# Shaping a nanobody interface with a Bacillus spore coat protein

The target is a spore coat protein from an unclassified Bacillus, possibly a single domain of it: MVNYINKPQSSLYTILEMIREKKEVIPFCLITPNGNLFNTVSVNGRFGTVYSPVFTMKELDRESGCLVLNVLIPVDMEGCPVEIGSDLYSLLFTKDHITMNVDCLCGIIPLPPELINRYLPIPEPKCK

The starting binder is a nanobody (VHH): EVQLVESGGGLVQAGGSLRLSCVASGITIDDNALAWYRQPPGNERDWVATIGLQRINYADSVKGRFTVSRDNAKNTLYLQMNSLEPEDTATYYCWDQQDGIWGQGTLVTVSS

Computed backbone of the complex, before any changes:
């Protein structure tokens, strides 16, 4: 059989499977072929419209290459959305998810699992 | 409609124990980040503990004495409070971090 199994799926799928097999949910960013972080939109009543580059894995179907991602919102200590390279304090879980094909991705950046739903000292956000 | 309802507060002697409950309706709490906060009389709300998808964290002042747990079948969050001290006197609130929803609170009074 050569269904050309060496196509670009080998290393990224391996990393995603390793993340799936972890006992702890691993948040991560994804890199697109042009070197940018993949962002998606989250629309919710708490923050309005927010773009986020942070995900956790919900499902991975290796046969189809479908990757279902939960969307997290990176926030500072006041619960305000921030960029990853700024005052990142917590990663807030949303109910949003997005489906994409793994073949659209070039890389993955794992983030510390401790950030997922890290407590907010100021429970009500002051951002506007 | 999302609601959180706390119960189990009351008057207890120092050294005693109480178990608080927070029953959720309008949501399933399986994956939600939920927390306990408390407001001592005349003071601001303070964080007590958070239970999330994979981690439970406690404020230093309650670590080792308080335990958070959840029962997904009953859609309920618990706070087991042991070795209570007078400074634990407060109104205890359940908080849904994702939706920004508070419960109404349950009063705990610890007498010396």

The site consists mostly of target loops, including E24, V25, R46, K95, the stretch from I116 to L120, P123 and E124. A strand contributes the hydrophobic L92 and F93, and a helix contributes P113. Numbering runs sequentially along each chain and follows no antibody scheme.

Everything said here about structures and binding comes from computational prediction, not measurement. Each round alters the best design so far, called the template, and is judged against it. All changes are made in the nanobody.

## 1. Q97L

Q97L, in CDR3, weakens predicted binding. Q97 lies against target L92 and hydrogen-bonds through its backbone to target R46, whereas the leucine variant cannot be placed reliably. Leucine could in principle preserve both interactions, so the loss suggests that the polar amide matters. The template keeps Q97.

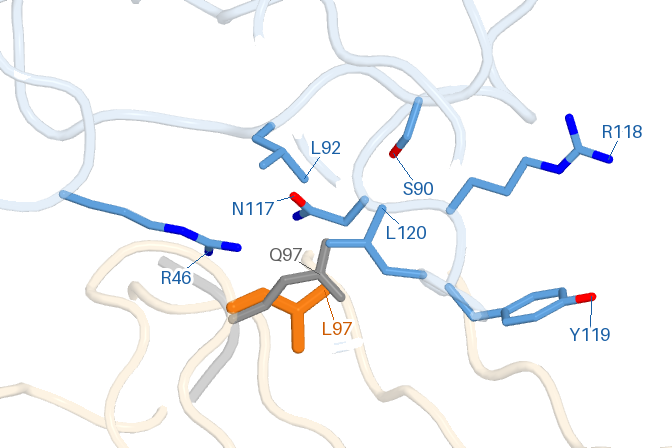
Q97L, with the old side chain in gray, the new one in orange, and target residues including R46, L92 and N117 in blue. Here and below, any dashes link polar atoms that lie close in one sampled model; some don't hold up in repeat predictions, and the text doesn't count them.

## 2. N32F+L53I+R55S

N32F+L53I+R55S leaves predicted affinity about where it was. In the template, N32 of CDR1 hydrogen-bonds to target K95. In CDR2, L53 rests on target V25 and F93, while R55 forms a salt bridge with target E24 and touches E114. The variant's pose is uncertain, so contacts cannot explain the tolerance. None of these changes is kept.

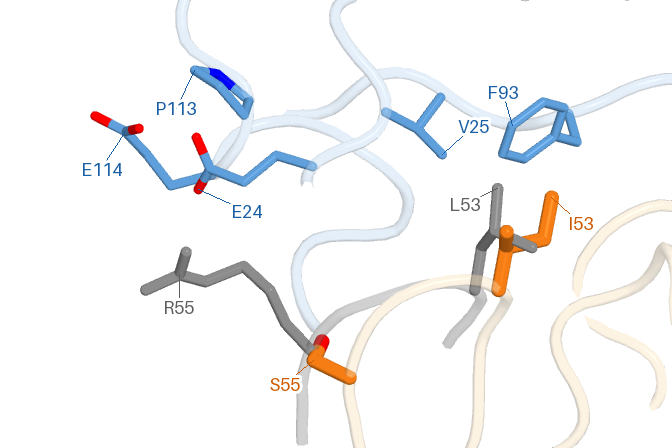
L53I+R55S, shown with target E24, V25, F93, P113 and E114.

## 3. L53V

With L53V, predicted binding is essentially unchanged. The shorter CDR2 side chain still meets target F93 but no longer reaches V25. That contact appears to contribute little in this template, which retains leucine.

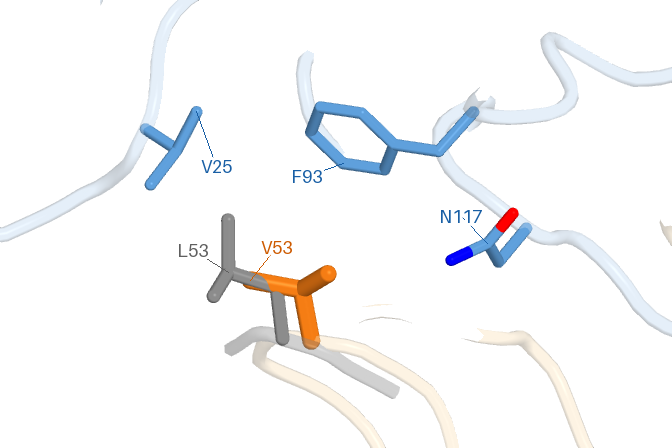
L53V beside target V25, F93 and N117.

## 4. L53E

L53E brings neither a predicted gain nor a loss. Glutamate gives up leucine's packing against target V25 and F93 and finds no lasting partner. Since both shortening this side chain and charging it are tolerated, position 53 probably carries little of the interface at this stage. The template stands.

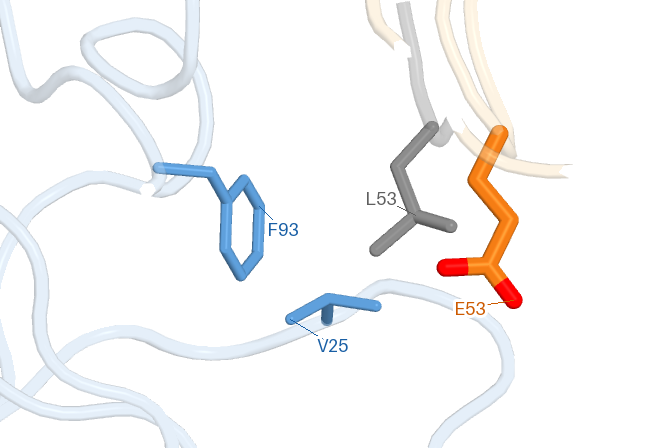
L53E with target V25 and F93.

## 5. T50Y

Predicted affinity falls with T50Y. This CDR2 threonine only grazes target N117 and Y119, and with tyrosine no dependable arrangement of the complex emerges. The large ring may crowd the target loop, since a light contact need not mean there is room to fill. T50 stays.

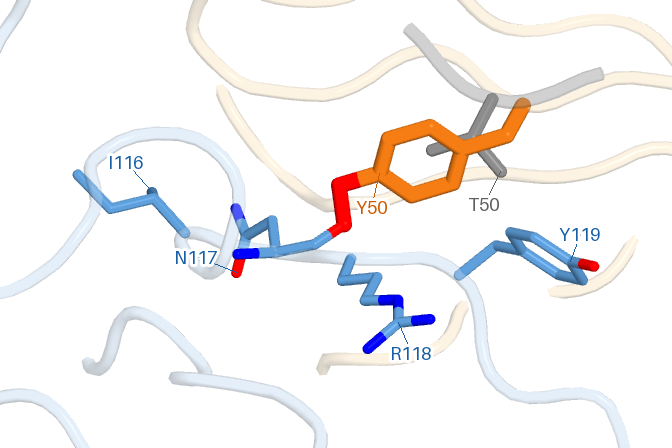
T50Y alongside target I116, N117, R118 and Y119.

## 6. N32K

N32K produces a predicted loss. The CDR1 asparagine hydrogen-bonds to target K95, and the lysine variant has no well-defined pose. Repulsion between neighbouring lysines is a plausible cause. Loss of the hydrogen bond is a less convincing one, because phenylalanine was tolerated here in round 2, although alongside other changes. The template keeps N32.

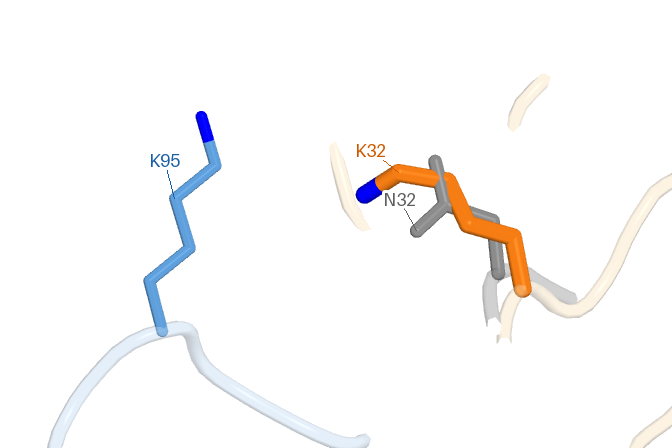
N32K next to target K95.

## 7. A33F

A33F, in CDR1, strengthens predicted binding. Alanine touches target N117, and phenylalanine keeps that contact while extending to target F93 and I116. The gain probably comes from burying an aromatic ring against this hydrophobic patch, which a methyl group does not reach. A33F enters the template.

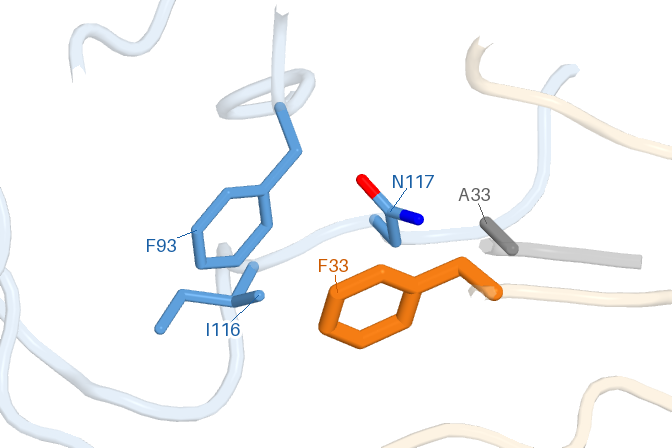
A33F with target F93, I116 and N117.

## 8. Q97L

Repeated on the template containing F33, Q97L causes a large predicted loss. Here Q97 hydrogen-bonds to target N117 in addition to its contacts with R46 and L92. A leucine side chain cannot form hydrogen bonds, and the variant again lacks a trustworthy pose. Losses in both backgrounds point to a need for the amide, and Q97 remains.

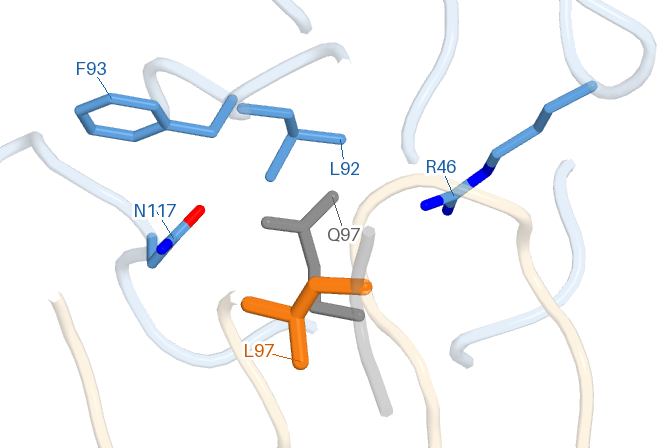
Q97L among target R46, L92, F93 and N117.

## 9. Q54N+R55P+D99S

Predicted binding is far weaker with Q54N+R55P+D99S. In CDR2, Q54 hydrogen-bonds to the backbone of target K23 and V25, and R55 pairs with target E24. In CDR3, D99 forms a salt bridge with target K95.

The variant cannot be positioned with confidence. Asparagine shortens the amide's reach, proline constrains the loop, and neither proline nor serine can form a salt bridge. Any of these could contribute, and the set is discarded.

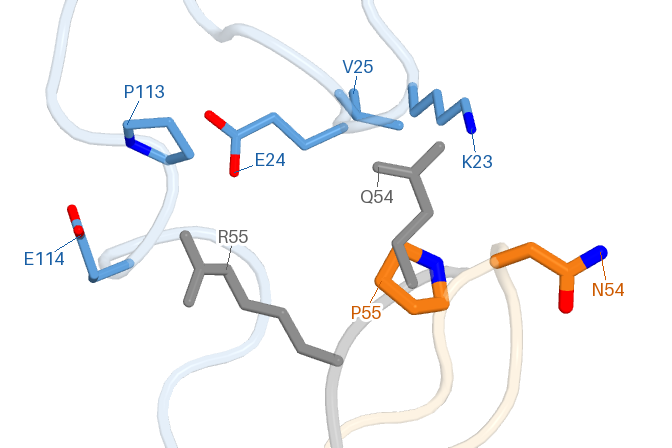
Q54N+R55P, shown with target K23, E24, V25, P113 and E114.

## 10. D99E

D99E makes little difference to predicted affinity. The longer acid loses the salt bridge to target K95 and merely brushes R46. Elsewhere, binder Q54 loses its hydrogen bond to the backbone of target V25. The salt bridge seems dispensable, perhaps because water competes well for such charges. The template keeps D99.

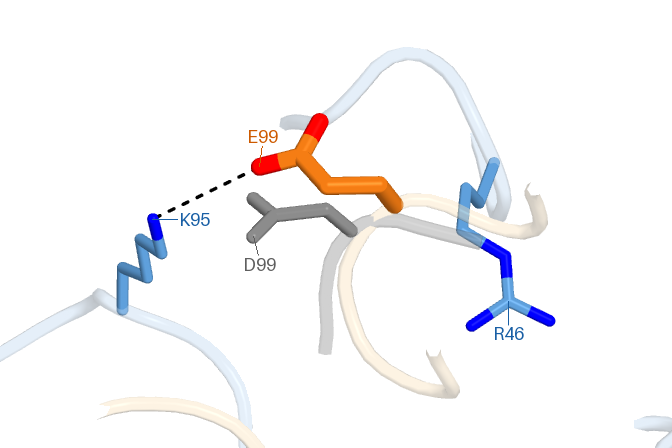
D99E with target R46 and K95.

## 11. F33H

F33H lowers predicted affinity. Histidine still lies against target F93 and N117 and adds a hydrogen bond to N117, but it loses I116. In this pose, a new polar bond apparently does not repay the hydrophobic burial given up. F33 is retained.

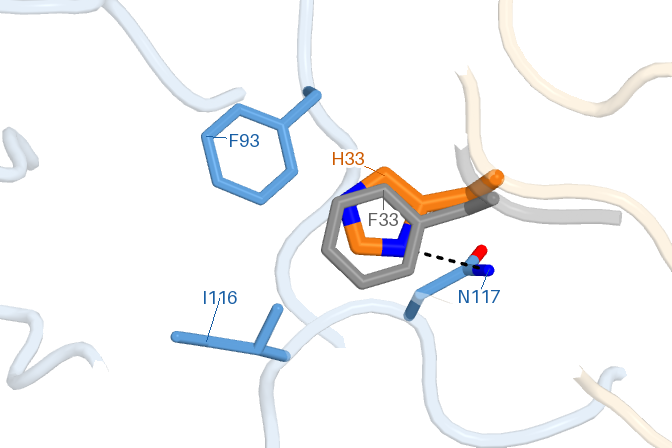
F33H beside target F93, I116 and N117.

## 12. Q54W

Predicted affinity falls steeply with Q54W. Glutamine sits against target E24 and hydrogen-bonds to the backbone on either side, at K23 and V25. The tryptophan variant yields no credible placement. A slender, flexible amide probably suits this stretch of backbone much better than a bulky indole, and the template keeps Q54.

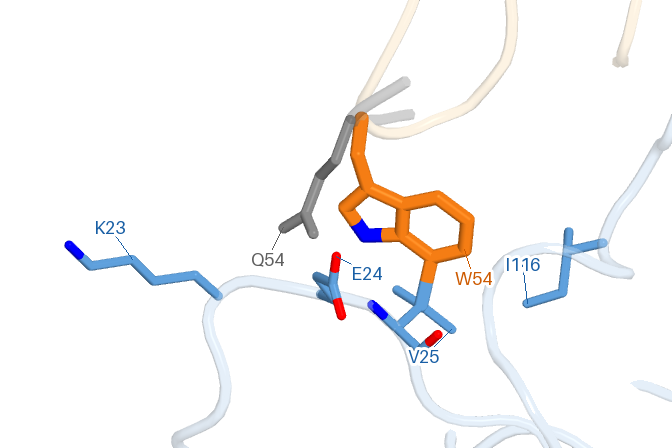
Q54W with target K23, E24, V25 and I116.

## 13. N57E+Q98D+D99E

N57E+Q98D+D99E gives a predicted gain. Position 57, in CDR2, has no persistent target contact before or after. In CDR3, Q98 had rested on target F93, whereas D98 only skims R46 and K95. E99 exchanges the salt bridge with target K95 for a faint contact with R46.

The nanobody also shifts. Its W95 and W102 now meet target P125, its F33 leaves target F93 and I116, and its Q54 no longer lies against target E24. Added negative charge may suit the basic R46 and K95 of the target, but the contacts do not clearly explain the gain, and no single change can be credited. All three are carried forward.

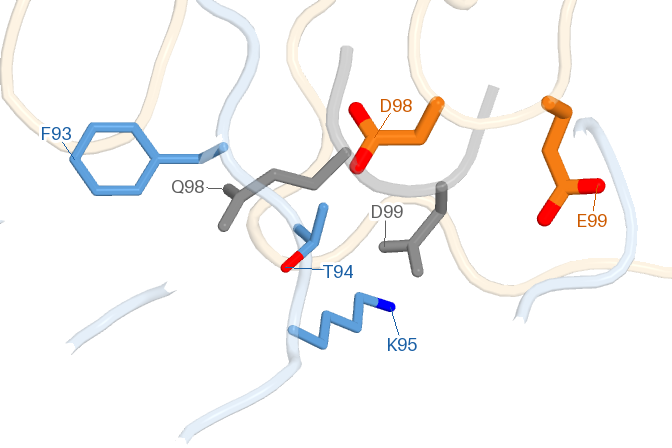
Q98D+D99E, shown with target F93, T94 and K95.

## 14. F33A

Predicted binding is stronger after F33A, which restores the starting residue. The ring has already left its hydrophobic patch, and alanine preserves the remaining contact with target N117. The pose moves again: binder T28 gains hydrogen bonds to target K95, and binder D31 settles against target F93. Meanwhile, binder Y37 loses its bond to the backbone of target L120, and binder W95 leaves target R46 and P125.

Phenylalanine seems to help only while it reaches the patch, and removing it here may let CDR1 fit more closely. The template adopts A33.

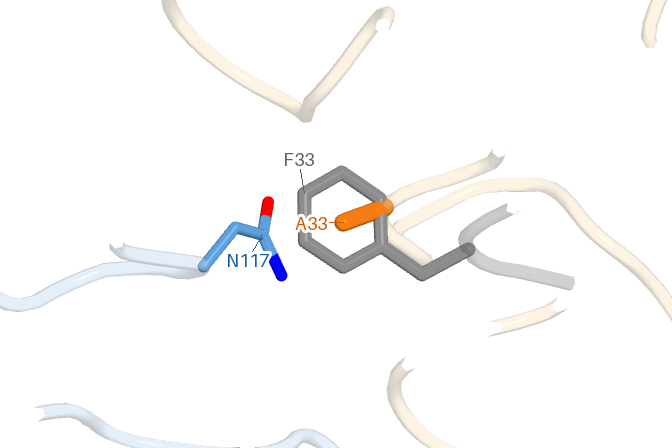
F33A next to target N117.

## 15. D98N

A large predicted loss follows D98N. In the current pose, D98 lies against target L92 and F93, hydrogen-bonds to N117 and the F93 backbone, and bonds through its own backbone to target R46. Asparagine keeps the bonds to F93 and N117 but loses the rest. Binder L53 also loses its backbone bond to target N117, and binder Q97 leaves target L92, although binder Y37 gains a bond to target Y119.

Aspartate and asparagine are nearly the same size, so the charge probably matters, perhaps through attraction to target R46 and K95. D98 stays.

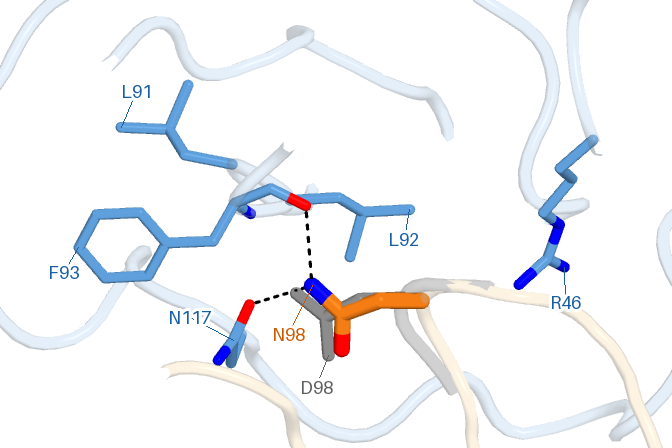
D98N among target R46, L91, L92, F93 and N117.

## 16. G100W

With G100W, in CDR3, predicted binding is weaker. Glycine scarcely reaches target R46, whereas tryptophan spreads over R46, L120, P123, E124 and P125. However, binder W102 loses its packing and hydrogen bond with target E124, and binder T28 loses a bond to target K95. The new ring seems to displace more useful interactions, and the loop may also need glycine's flexibility. G100 is kept.

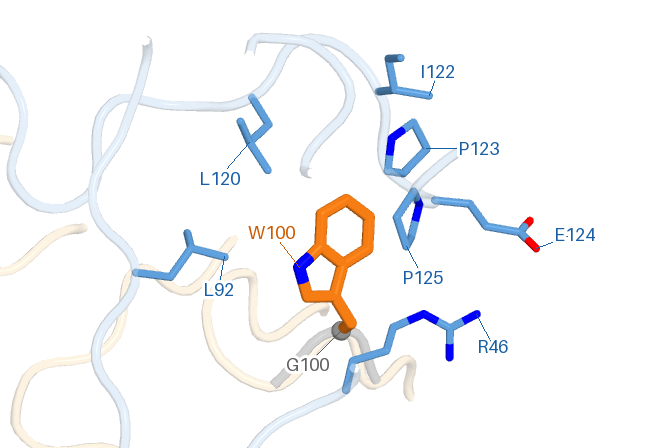
G100W with target residues including R46, L120, P123, E124 and P125.

## 17. Q54Y+Q97Y+E99D

Q54Y+Q97Y+E99D sharply lowers predicted affinity. In the template, Q54 hydrogen-bonds to the backbone of target V25 and P113, and Q97 to that of target R118 and L120. E99 has only glancing contact with target R46 and K95. The variant's binding mode is unresolved. Earlier losses at positions 54 and 97 make the tyrosines the likelier cause, though this round does not separate the changes. The template is unchanged.

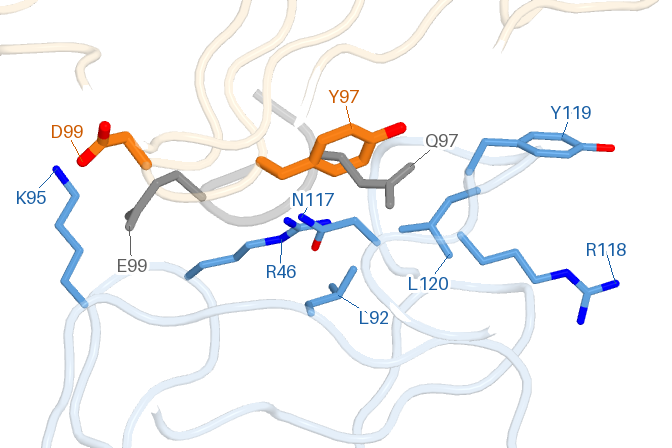
Q97Y+E99D, shown with target residues including R46, L92, K95, R118 and L120.

## The final design and what the target favors

The best design is the template from round 14: EVQLVESGGGLVQAGGSLRLSCVASGITIDDNALAWYRQPPGNERDWVATIGLQRIEYADSVKGRFTVSRDNAKNTLYLQMNSLEPEDTATYYCWDQDEGIWGQGTLVTVSS

It differs from the start by N57E+Q98D+D99E. Its predicted binding is far stronger than that of the starting nanobody, and its interface is modelled with moderate confidence.

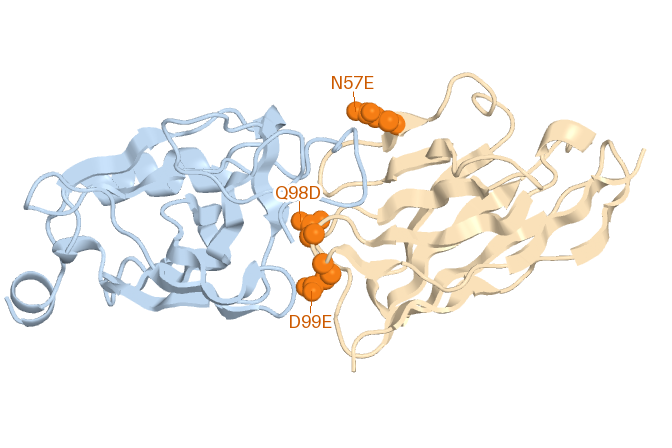
The whole final complex, with the target in pale blue, the binder in pale orange, and the side chains that differ from the start as orange spheres.

The predictions favor an interface carried by polar side chains that reach the target's backbone. Binder position 54 prefers glutamine beside target V25 and P113, and position 97 prefers glutamine along target R118 to L120. Position 98 prefers aspartate beside target L92, F93 and N117, in a design that also has glutamates at 57 and 99, whose separate value is unproven. In support, binder T28 and N32 hydrogen-bond to target K95, and the aromatic binder residues Y37, W95 and W102 cover target P123. Of these, only N32 was varied.

Binder position 53 appears tolerant, at least in the starting pose. Position 33 depends on context, with phenylalanine favored when it reaches target F93 and I116, and alanine once the acidic changes are present. The predictions argue against hydrophobic or aromatic replacements for the binder's Q54 and Q97, neutralizing its D98, a lysine facing target K95, and bulky rings at binder positions 50 and 100.